A minibinder against a HicA family toxin

The surface we are looking at is a stretch of beta strands and loops with a helix alongside, where hydrophobic side chains lie among charged ones. It belongs to a HicA family toxin, from a type II toxin-antitoxin system of the bacterial PVC group.

Here is the target, possibly one domain of the protein: MVRRQAIFQTSLSRQREQKRPSTKGRQVLAALLRIGWTIKRQVGSHQLLEKAGWSDFVFAFHDREEIGPKMLSRIAKKTGLRPEDL

And here is the starting binder, 93 residues long: NNNYLIKKKKLRKILQSVKEIIEDYGDENDEEMKNLIKIIEKALKDEDADDLRILRRIYRKLKDIYKKKSGSERDLVDAIIIFMDDQMRKALQ

Structure prediction before any mutation:
Amino acid sequence: MVRRQAIFQTSLSRQREQKRPSTKGRQVLAALLRIGWTIKRQVGSHQLLEKAGWSDFVFAFHDREEIGPKMLSRIAKKTGLRPEDL
Amino acid sequence: NNNYLIKKKKLRKILQSVKEIIEDYGDENDEEMKNLIKIIEKALKDEDADDLRILRRIYRKLKDIYKKKSGSERDLVDAIIIFMDDQMRKALQ
């Protein structure tokens, strides 16, 4: 179901108006690191991330690549990333 | 037994993770990668599937696909291969 994606998308729109958040790859990766993810391995522009209690997560966006609301919702589900972490 | 069920649960998480990585980053027009998703979906619907054998089959297919790819597509396939190698090793310890 896409309901979780819609909730995240709405929240990101509100943040963009109020806080001017960036949704580029560098900003999302930085946020993941701040909430406790670590880079286990890097393959080109792809990082394998790990965090205790979570399944490993592959992050495959370039630093300047725009990450849309639907993809951010999928990332949030797998990593615990919240809109306020951006 | 409990050990078998724990291992099966770990292997099925790897299957699900590989499917999601392909869905998130893969090219929708890449029929070989989409075929891997179909293999995974069939396995996840079958509680009695030999998950390890299926994961090994997917791994071999990804190595063949790697040889055909270049640039960021090759990097994605390589990242999946490395992810699987690490996760399967941990699940079998």
């Amino acid at each position: 179901m896409v309901r979780r994606q819609a909730i995240f998308q709405t929240s990101l729109s509100r943040q963009r108006e109020q806080k001017r958040p960036s949704t580029k790859g560098r900003q999302v990766l930085a946020a993941l690191l701040r909430i406790g993810w670590t880079i286990k391995r890097q393959v080109g522009s792809h990082q394998l991330l790990e965090k205790a209690g979570w399944s490993d997560f592959v992050f495959a966006f370039h630093d300047r690549e725009e990450i849309g609301p639907k993809m951010l919702s999928r990332i949030a589900k797998k990593t615990g990333l919240r809109p306020e972490d951006l | 037994n409990n050990n078998y069920l724990i291992k099966k649960k770990k292997l099925r998480k790897i299957l699900q993770s590989v499917k999601e990585i392909i869905e998130d980053y893969g090219d929708e027009n890449d029929e070989e990668m989409k075929n891997l998703i179909k293999i995974i979906e069939k396995a996840l619907k079958d509680e009695d599937a030999d998950d390890l054998r299926i994961l090994r089959r997917i791994y071999r297919k990804l190595k063949d696909i790697y040889k055909k790819k270049s640039g960021s597509e090759r990097d994605l396939v390589d990242a999946i291969i490395i992810f699987m190698d690490d996760q399967m090793r941990k699940a079998l310890q």

The binder covers this surface with helices 1 and 4. Every structure and effect here is computed: a prediction, rather than an experiment, decides each outcome. We make each design from the best one so far, which we call the template, and compare the two.

We begin with E20H in helix 1, where the binder's glutamate forms a salt bridge with target K78. The mutation leaves us with a weaker predicted binder. No reliable pose emerges, so we can only suspect that a mostly neutral histidine is a poor partner for the lysine.

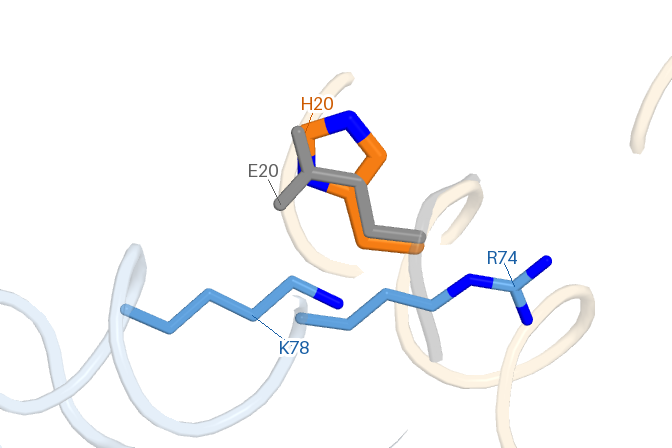
E20H near target R74 and K78, with the old side chain gray, the new one orange and target residues blue. Each close-up shows one of several predicted models, with close polar atoms joined by dashes; the description keeps to bonds found in a majority of the models.

Next is Y25I. This binder tyrosine lies against target V58, A60 and F61 and hydrogen bonds to the backbone of V58. The variant is predicted to bind less strongly than the template. Its placement is uncertain, but isoleucine has neither the ring nor the hydroxyl, and both may matter.

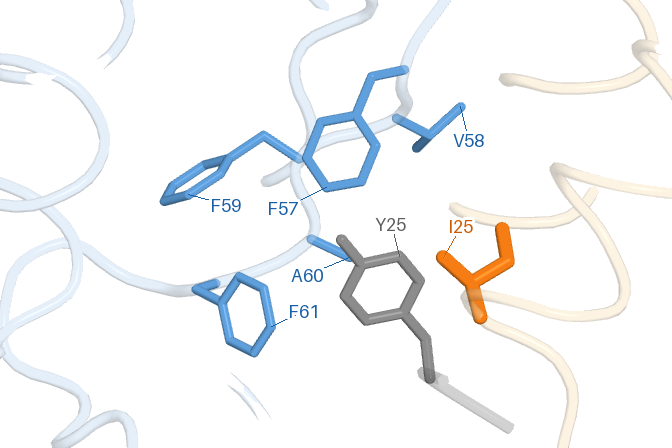
Y25I beside target residues F57 through F61.

In helix 4 we pair F83L with Q87S. Both old residues touch target D56, the glutamine through a hydrogen bond. The predicted verdict is a large gain, and this becomes the template. L83 reaches target L48 as well as D56, while S87 only grazes D56. Binder Y25 adds a backbone hydrogen bond to target A60, and E20 loses its salt bridge. Smaller side chains may let the helices settle better, though we cannot divide the credit.

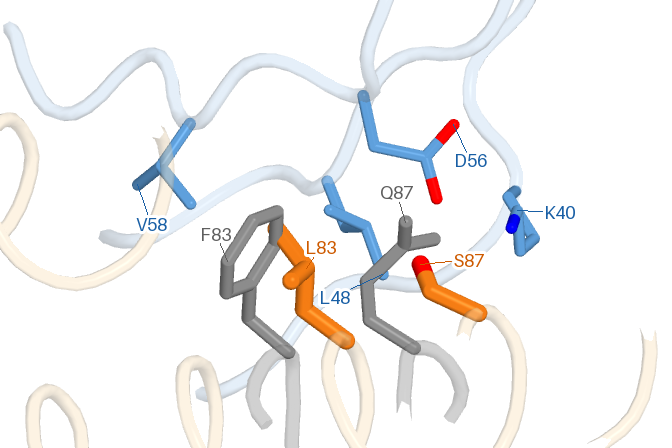
F83L and Q87S with target K40, L48, D56 and V58.

Consider S72K, at a binder serine that just brushes target H46. Predicted binding stays about the same, so we keep the template. The lysine skims target S45, H46 and H62, apparently gripping none.

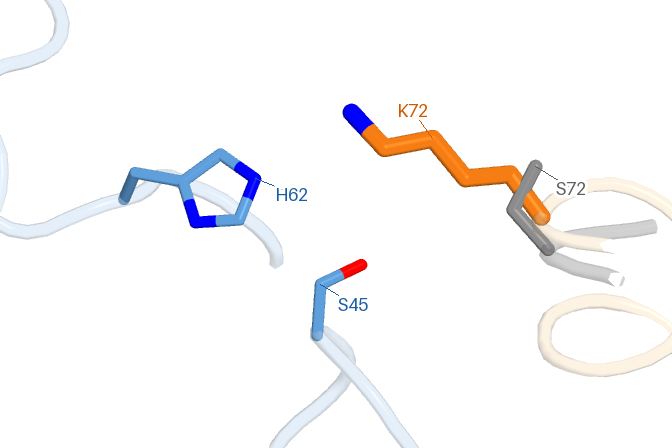
S72K near target S45 and H62.

Now we combine E20R and Y25R. The glutamate rests against target K78, and the tyrosine is bonded to the backbone of V58 and A60. The pair leaves a much weaker predicted binder, with no dependable pose. Plausibly one arginine repels K78 and the other brings charge onto a hydrophobic patch.

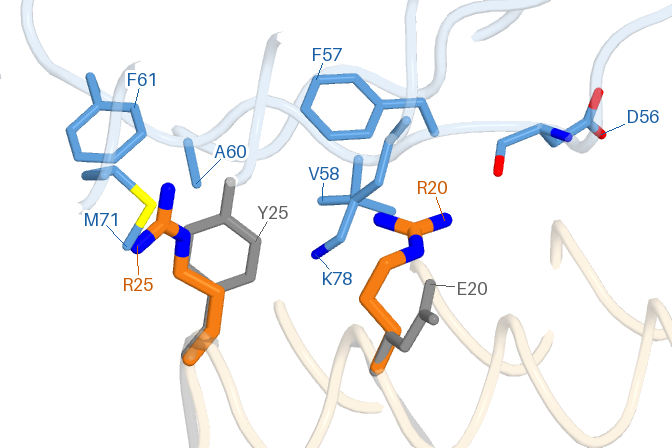
E20R and Y25R, overlaid on the earlier pose, with target residues including V58, A60, F61 and K78.

The next design carries D24A, S70R, L83F and D86R. Binder D24 forms salt bridges with target R74 and K78, loop residue S70 has no steady contact, L83 touches L48 and D56, and D86 pairs with K40. This variant is expected to bind far less strongly. It cannot be placed with confidence; lost salt bridges and an arginine facing K40 are possible causes.

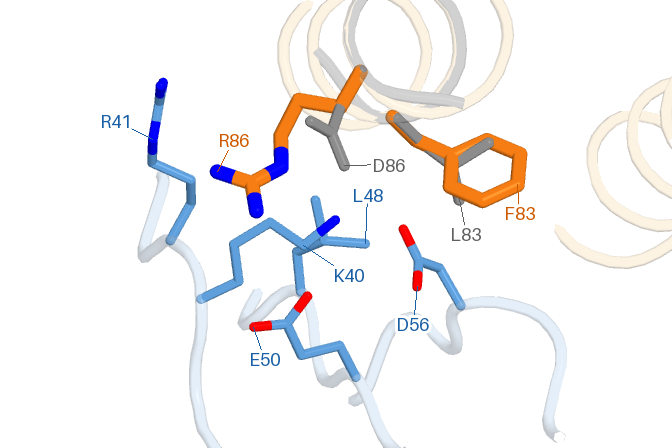
D86R and L83F, overlaid on the earlier pose, with target K40, R41, L48, E50 and D56.

Take D86N alone. The binder's aspartate pairs with target K40 but also sits near the negative D56. The computed verdict is a loss. Asparagine still touches K40 without the salt bridge, so in this template the attraction seems worth more than relief from the repulsion.

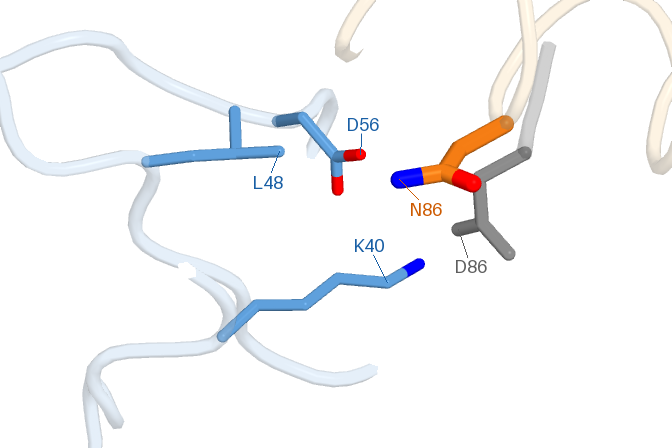
D86N with target K40, L48 and D56.

Consider D51A with L83F. Binder D51, in helix 3, has no lasting target contact, while L83 lies against target L48 and D56. Together they worsen predicted binding. Phenylalanine keeps both neighbors and adds V58, and binder E20 regains its salt bridge, so the contacts do not explain the loss. The ring may fit awkwardly, or D51 may matter within the binder.

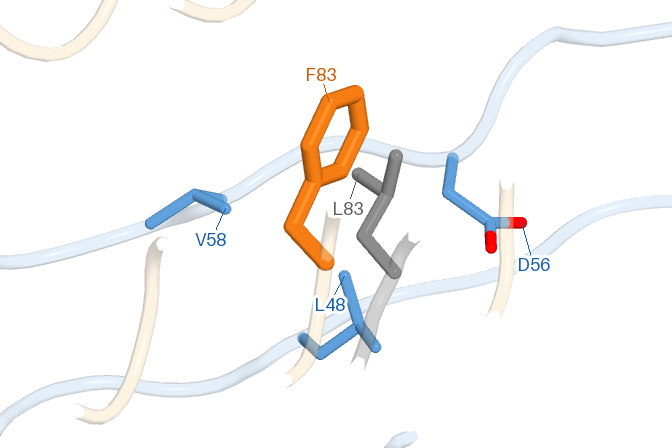
L83F with target L48, D56 and V58.

Back in helix 1, I21T changes an isoleucine that rests on target V58. It leaves a stronger predicted binder, which becomes our template. Threonine touches the same valine, and the contacts offer no clear reason for the gain.

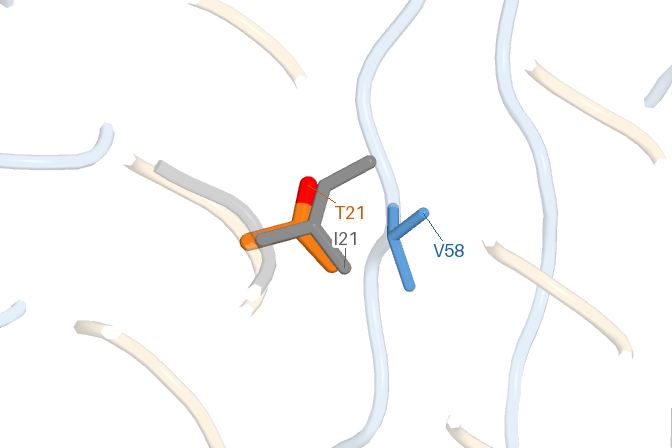
I21T beside target V58.

We now assess Y25M with D86A. The binder's tyrosine covers target V58 through F61, and its aspartate pairs with K40. The variant binds far less strongly in the prediction. Methionine touches target F57, A60 and F61 without the backbone hydrogen bonds, and alanine hardly reaches K40. New contacts from binder S72 and A79 apparently cannot make up for losing polar anchors on both helices.

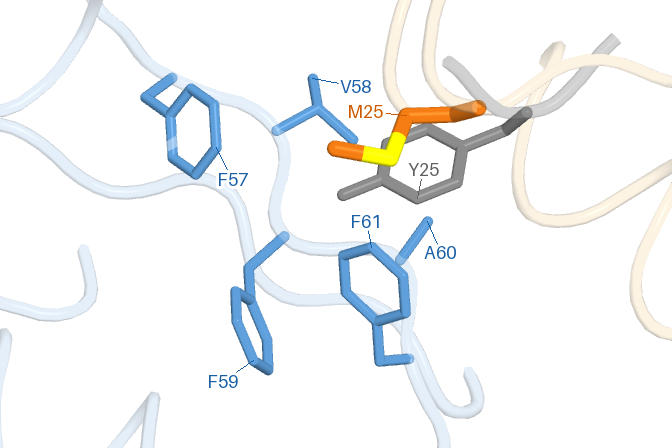
Y25M with target residues F57 through F61.

Then come S17Q, E23R, D75V and L83S together. Binder S17 grazes target S55 and D56, E23 grazes R74, D75 lies against V43 and H46, and L83 against L48 and D56. The predicted verdict is a large loss, with no trustworthy pose. Stripping the hydrophobic contact with L48 or setting arginine near R74 could contribute, but no mutation is isolated.

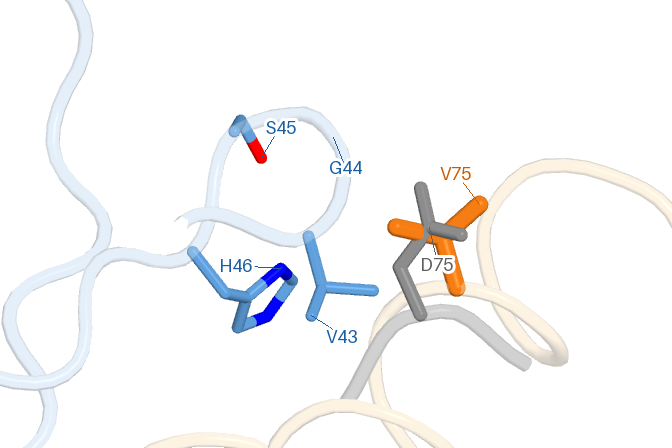
D75V, overlaid on the earlier pose, with target V43, G44, S45 and H46.

Consider D24Y, replacing the binder aspartate that touches target M71 and pairs with R74 and K78. It sharply worsens predicted binding. Tyrosine contacts target F57, M71 and R74, and binder E20 picks up a salt bridge to K78. Position 24's own salt bridges are gone, however, and the ring may be too bulky here.

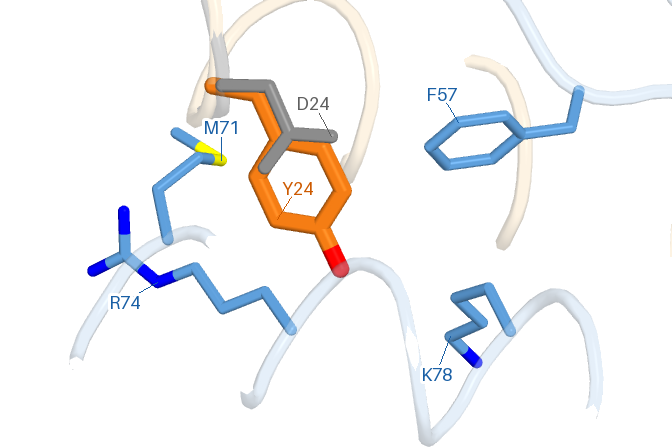
D24Y among target F57, M71, R74 and K78.

S17F changes a binder serine that only brushes target S55 and D56. The result is a much weaker predicted binder. The ring now lies against D56, and perhaps shields that carboxylate from water while offering no polar partner.

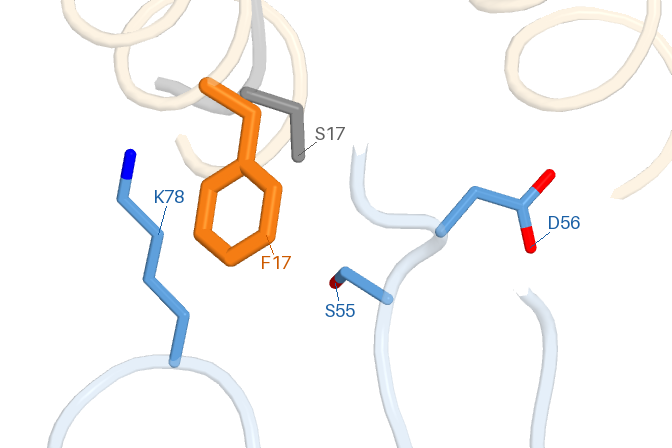
S17F with target S55, D56 and K78.

With L83I we revisit the binder leucine against target L48 and D56. The variant is predicted to bind about as strongly as the template, which we keep. Isoleucine holds both contacts, while binder I82 gains L48 and D24 loses M71. Either aliphatic shape seems to fit.

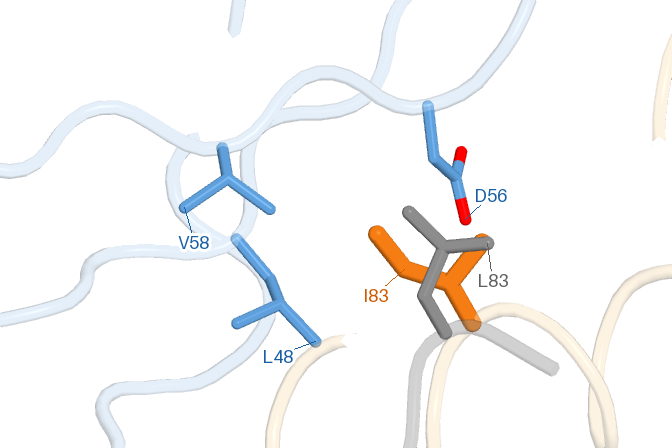
L83I with target L48, D56 and V58.

Now D24N, again at the binder aspartate that meets target M71, R74 and K78. The computed verdict is a loss. Asparagine keeps M71 but neither salt bridge, although binder E20 pairs with K78. With size nearly unchanged, the missing charge is the likely cost.

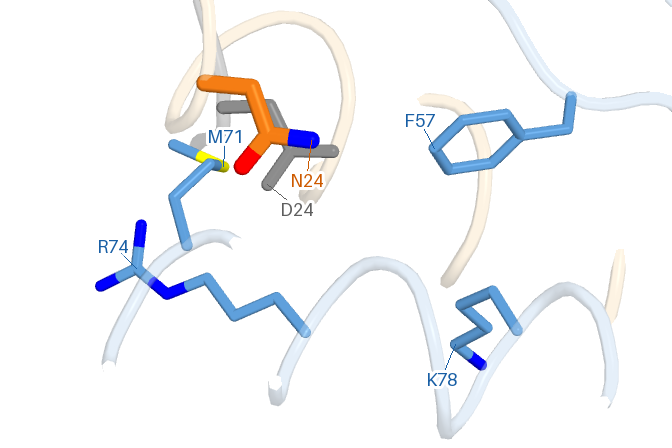
D24N with target F57, M71, R74 and K78.

Consider Y25G, which removes the binder side chain spanning target V58 through F61. Predicted binding falls steeply. Glycine makes no steady contact, and helix 4 rearranges its contacts at D75 and A79. We have presumably emptied an anchoring site, and glycine may loosen the helix too.

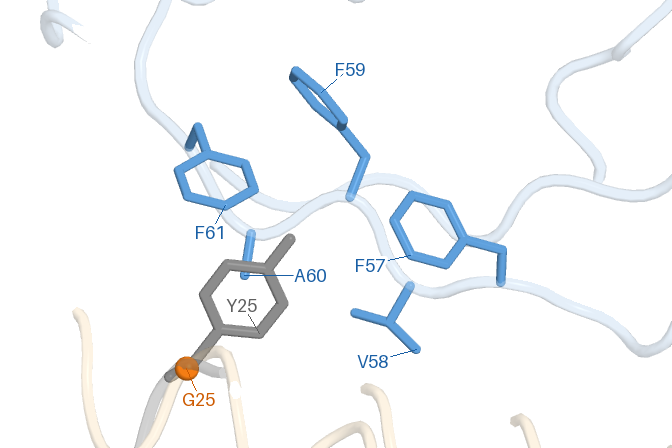
Y25G beside target residues F57 through F61.

A79I enlarges a helix 4 alanine that touches target H46. It leaves a stronger predicted binder, and we carry it forward. Isoleucine reaches target R41, V43, H46, L48 and V58, suggesting that it fills a largely hydrophobic hollow that alanine leaves open.

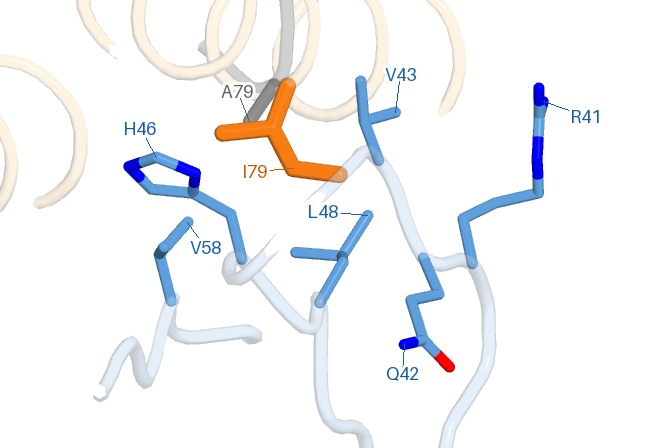
A79I among target R41, Q42, V43, H46, L48 and V58.

We next assess D24V, Y66R, I82L and D86N together. Binder D24 touches target M71 and pairs with R74 and K78, Y66 in helix 3 has no steady contact, I82 rests on R41, and D86 pairs with K40. The variant is predicted to bind more strongly and becomes the template.

V24 lies against target M71 and R74, R66 stays clear of the target, and L82 keeps R41. N86 still touches K40 and hydrogen bonds to E50 and D56. Binder S87 also bonds to D56, and E20 pairs with K78. D86N alone was unfavorable in an earlier template, where it lacked these hydrogen bonds, so its value may depend on its surroundings. No single mutation can take the credit.

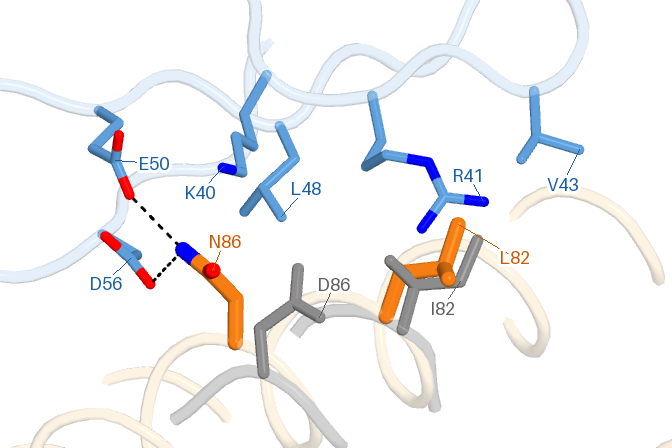
D86N and I82L with target K40, R41, V43, L48, E50 and D56.

Now take D64K, L82I, L83F and N86D. Binder D64 in helix 3 has no steady contact, L82 touches target R41, L83 touches L48, and N86 meets K40, E50 and D56. The predicted verdict is a large loss. K64 makes no lasting contact, I82 keeps R41, and F83 touches L48 and D56. D86 recovers the K40 salt bridge but loses the hydrogen bonds and puts negative charge near D56. Binder E20, V24 and I79 each lose some packing, so a poorer overall fit may contribute.

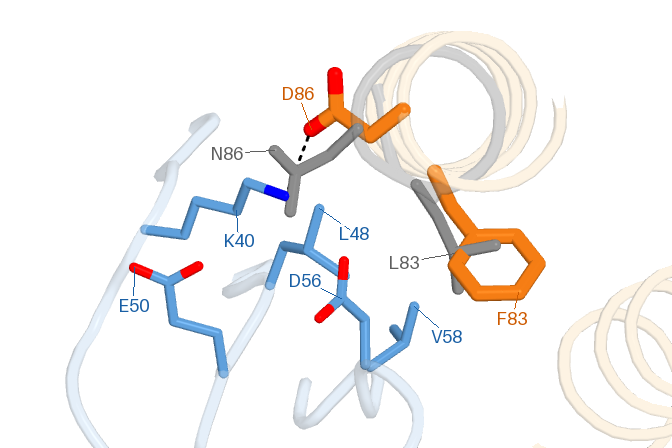
N86D and L83F with target K40, L48, E50, D56 and V58.

The best design therefore carries I21T, D24V, Y66R, A79I, I82L, F83L, D86N and Q87S. Its modelled interface is confident, and it is predicted to bind far better than the start.

Here is its sequence: NNNYLIKKKKLRKILQSVKETIEVYGDENDEEMKNLIKIIEKALKDEDADDLRILRRIYRKLKDIRKKKSGSERDLVDIIILLMDNSMRKALQ

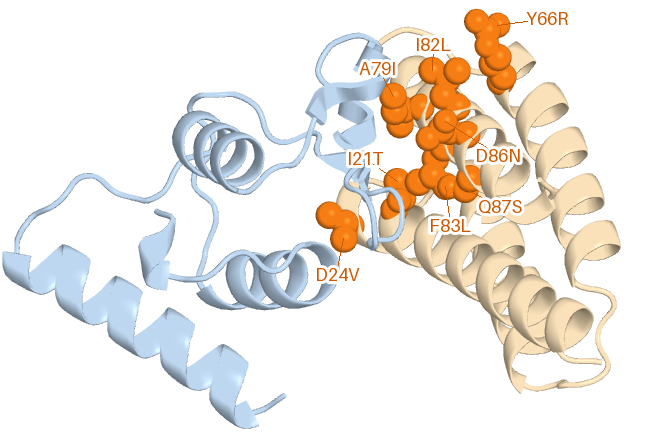
The final complex, with the target pale blue, the binder pale orange and side chains that differ from the start as orange spheres.

So what does this target want? On helix 1, the predictions favor tyrosine at 25, covering target V58 through F61 and bonding to the backbone; every design that replaces it fares worse. They favor threonine over isoleucine at 21, and glutamate at 20 facing target K78, with binder E23 pairing with R74 in the final model. Position 24 takes aspartate or, alongside other mutations, a compact valine against target M71 and R74.

On helix 4, they favor aliphatic side chains: isoleucine at 79 among target V43, H46, L48 and V58, leucine or isoleucine at 83 against L48, and a similar residue at 82 against R41. Beyond these, polar groups suit target E50 and D56, which in the final model receive hydrogen bonds from binder N86, another to D56 from S87, and salt bridges from K90. Asparagine at 86 is favored only in that combination.

The predictions discourage bulky rings at binder positions 17 and 24, and a lone swap of aspartate for asparagine at 24. More tentatively, because those mutations come in groups, they argue against phenylalanine at 83 and against positive charge facing target K40, R74 or K78.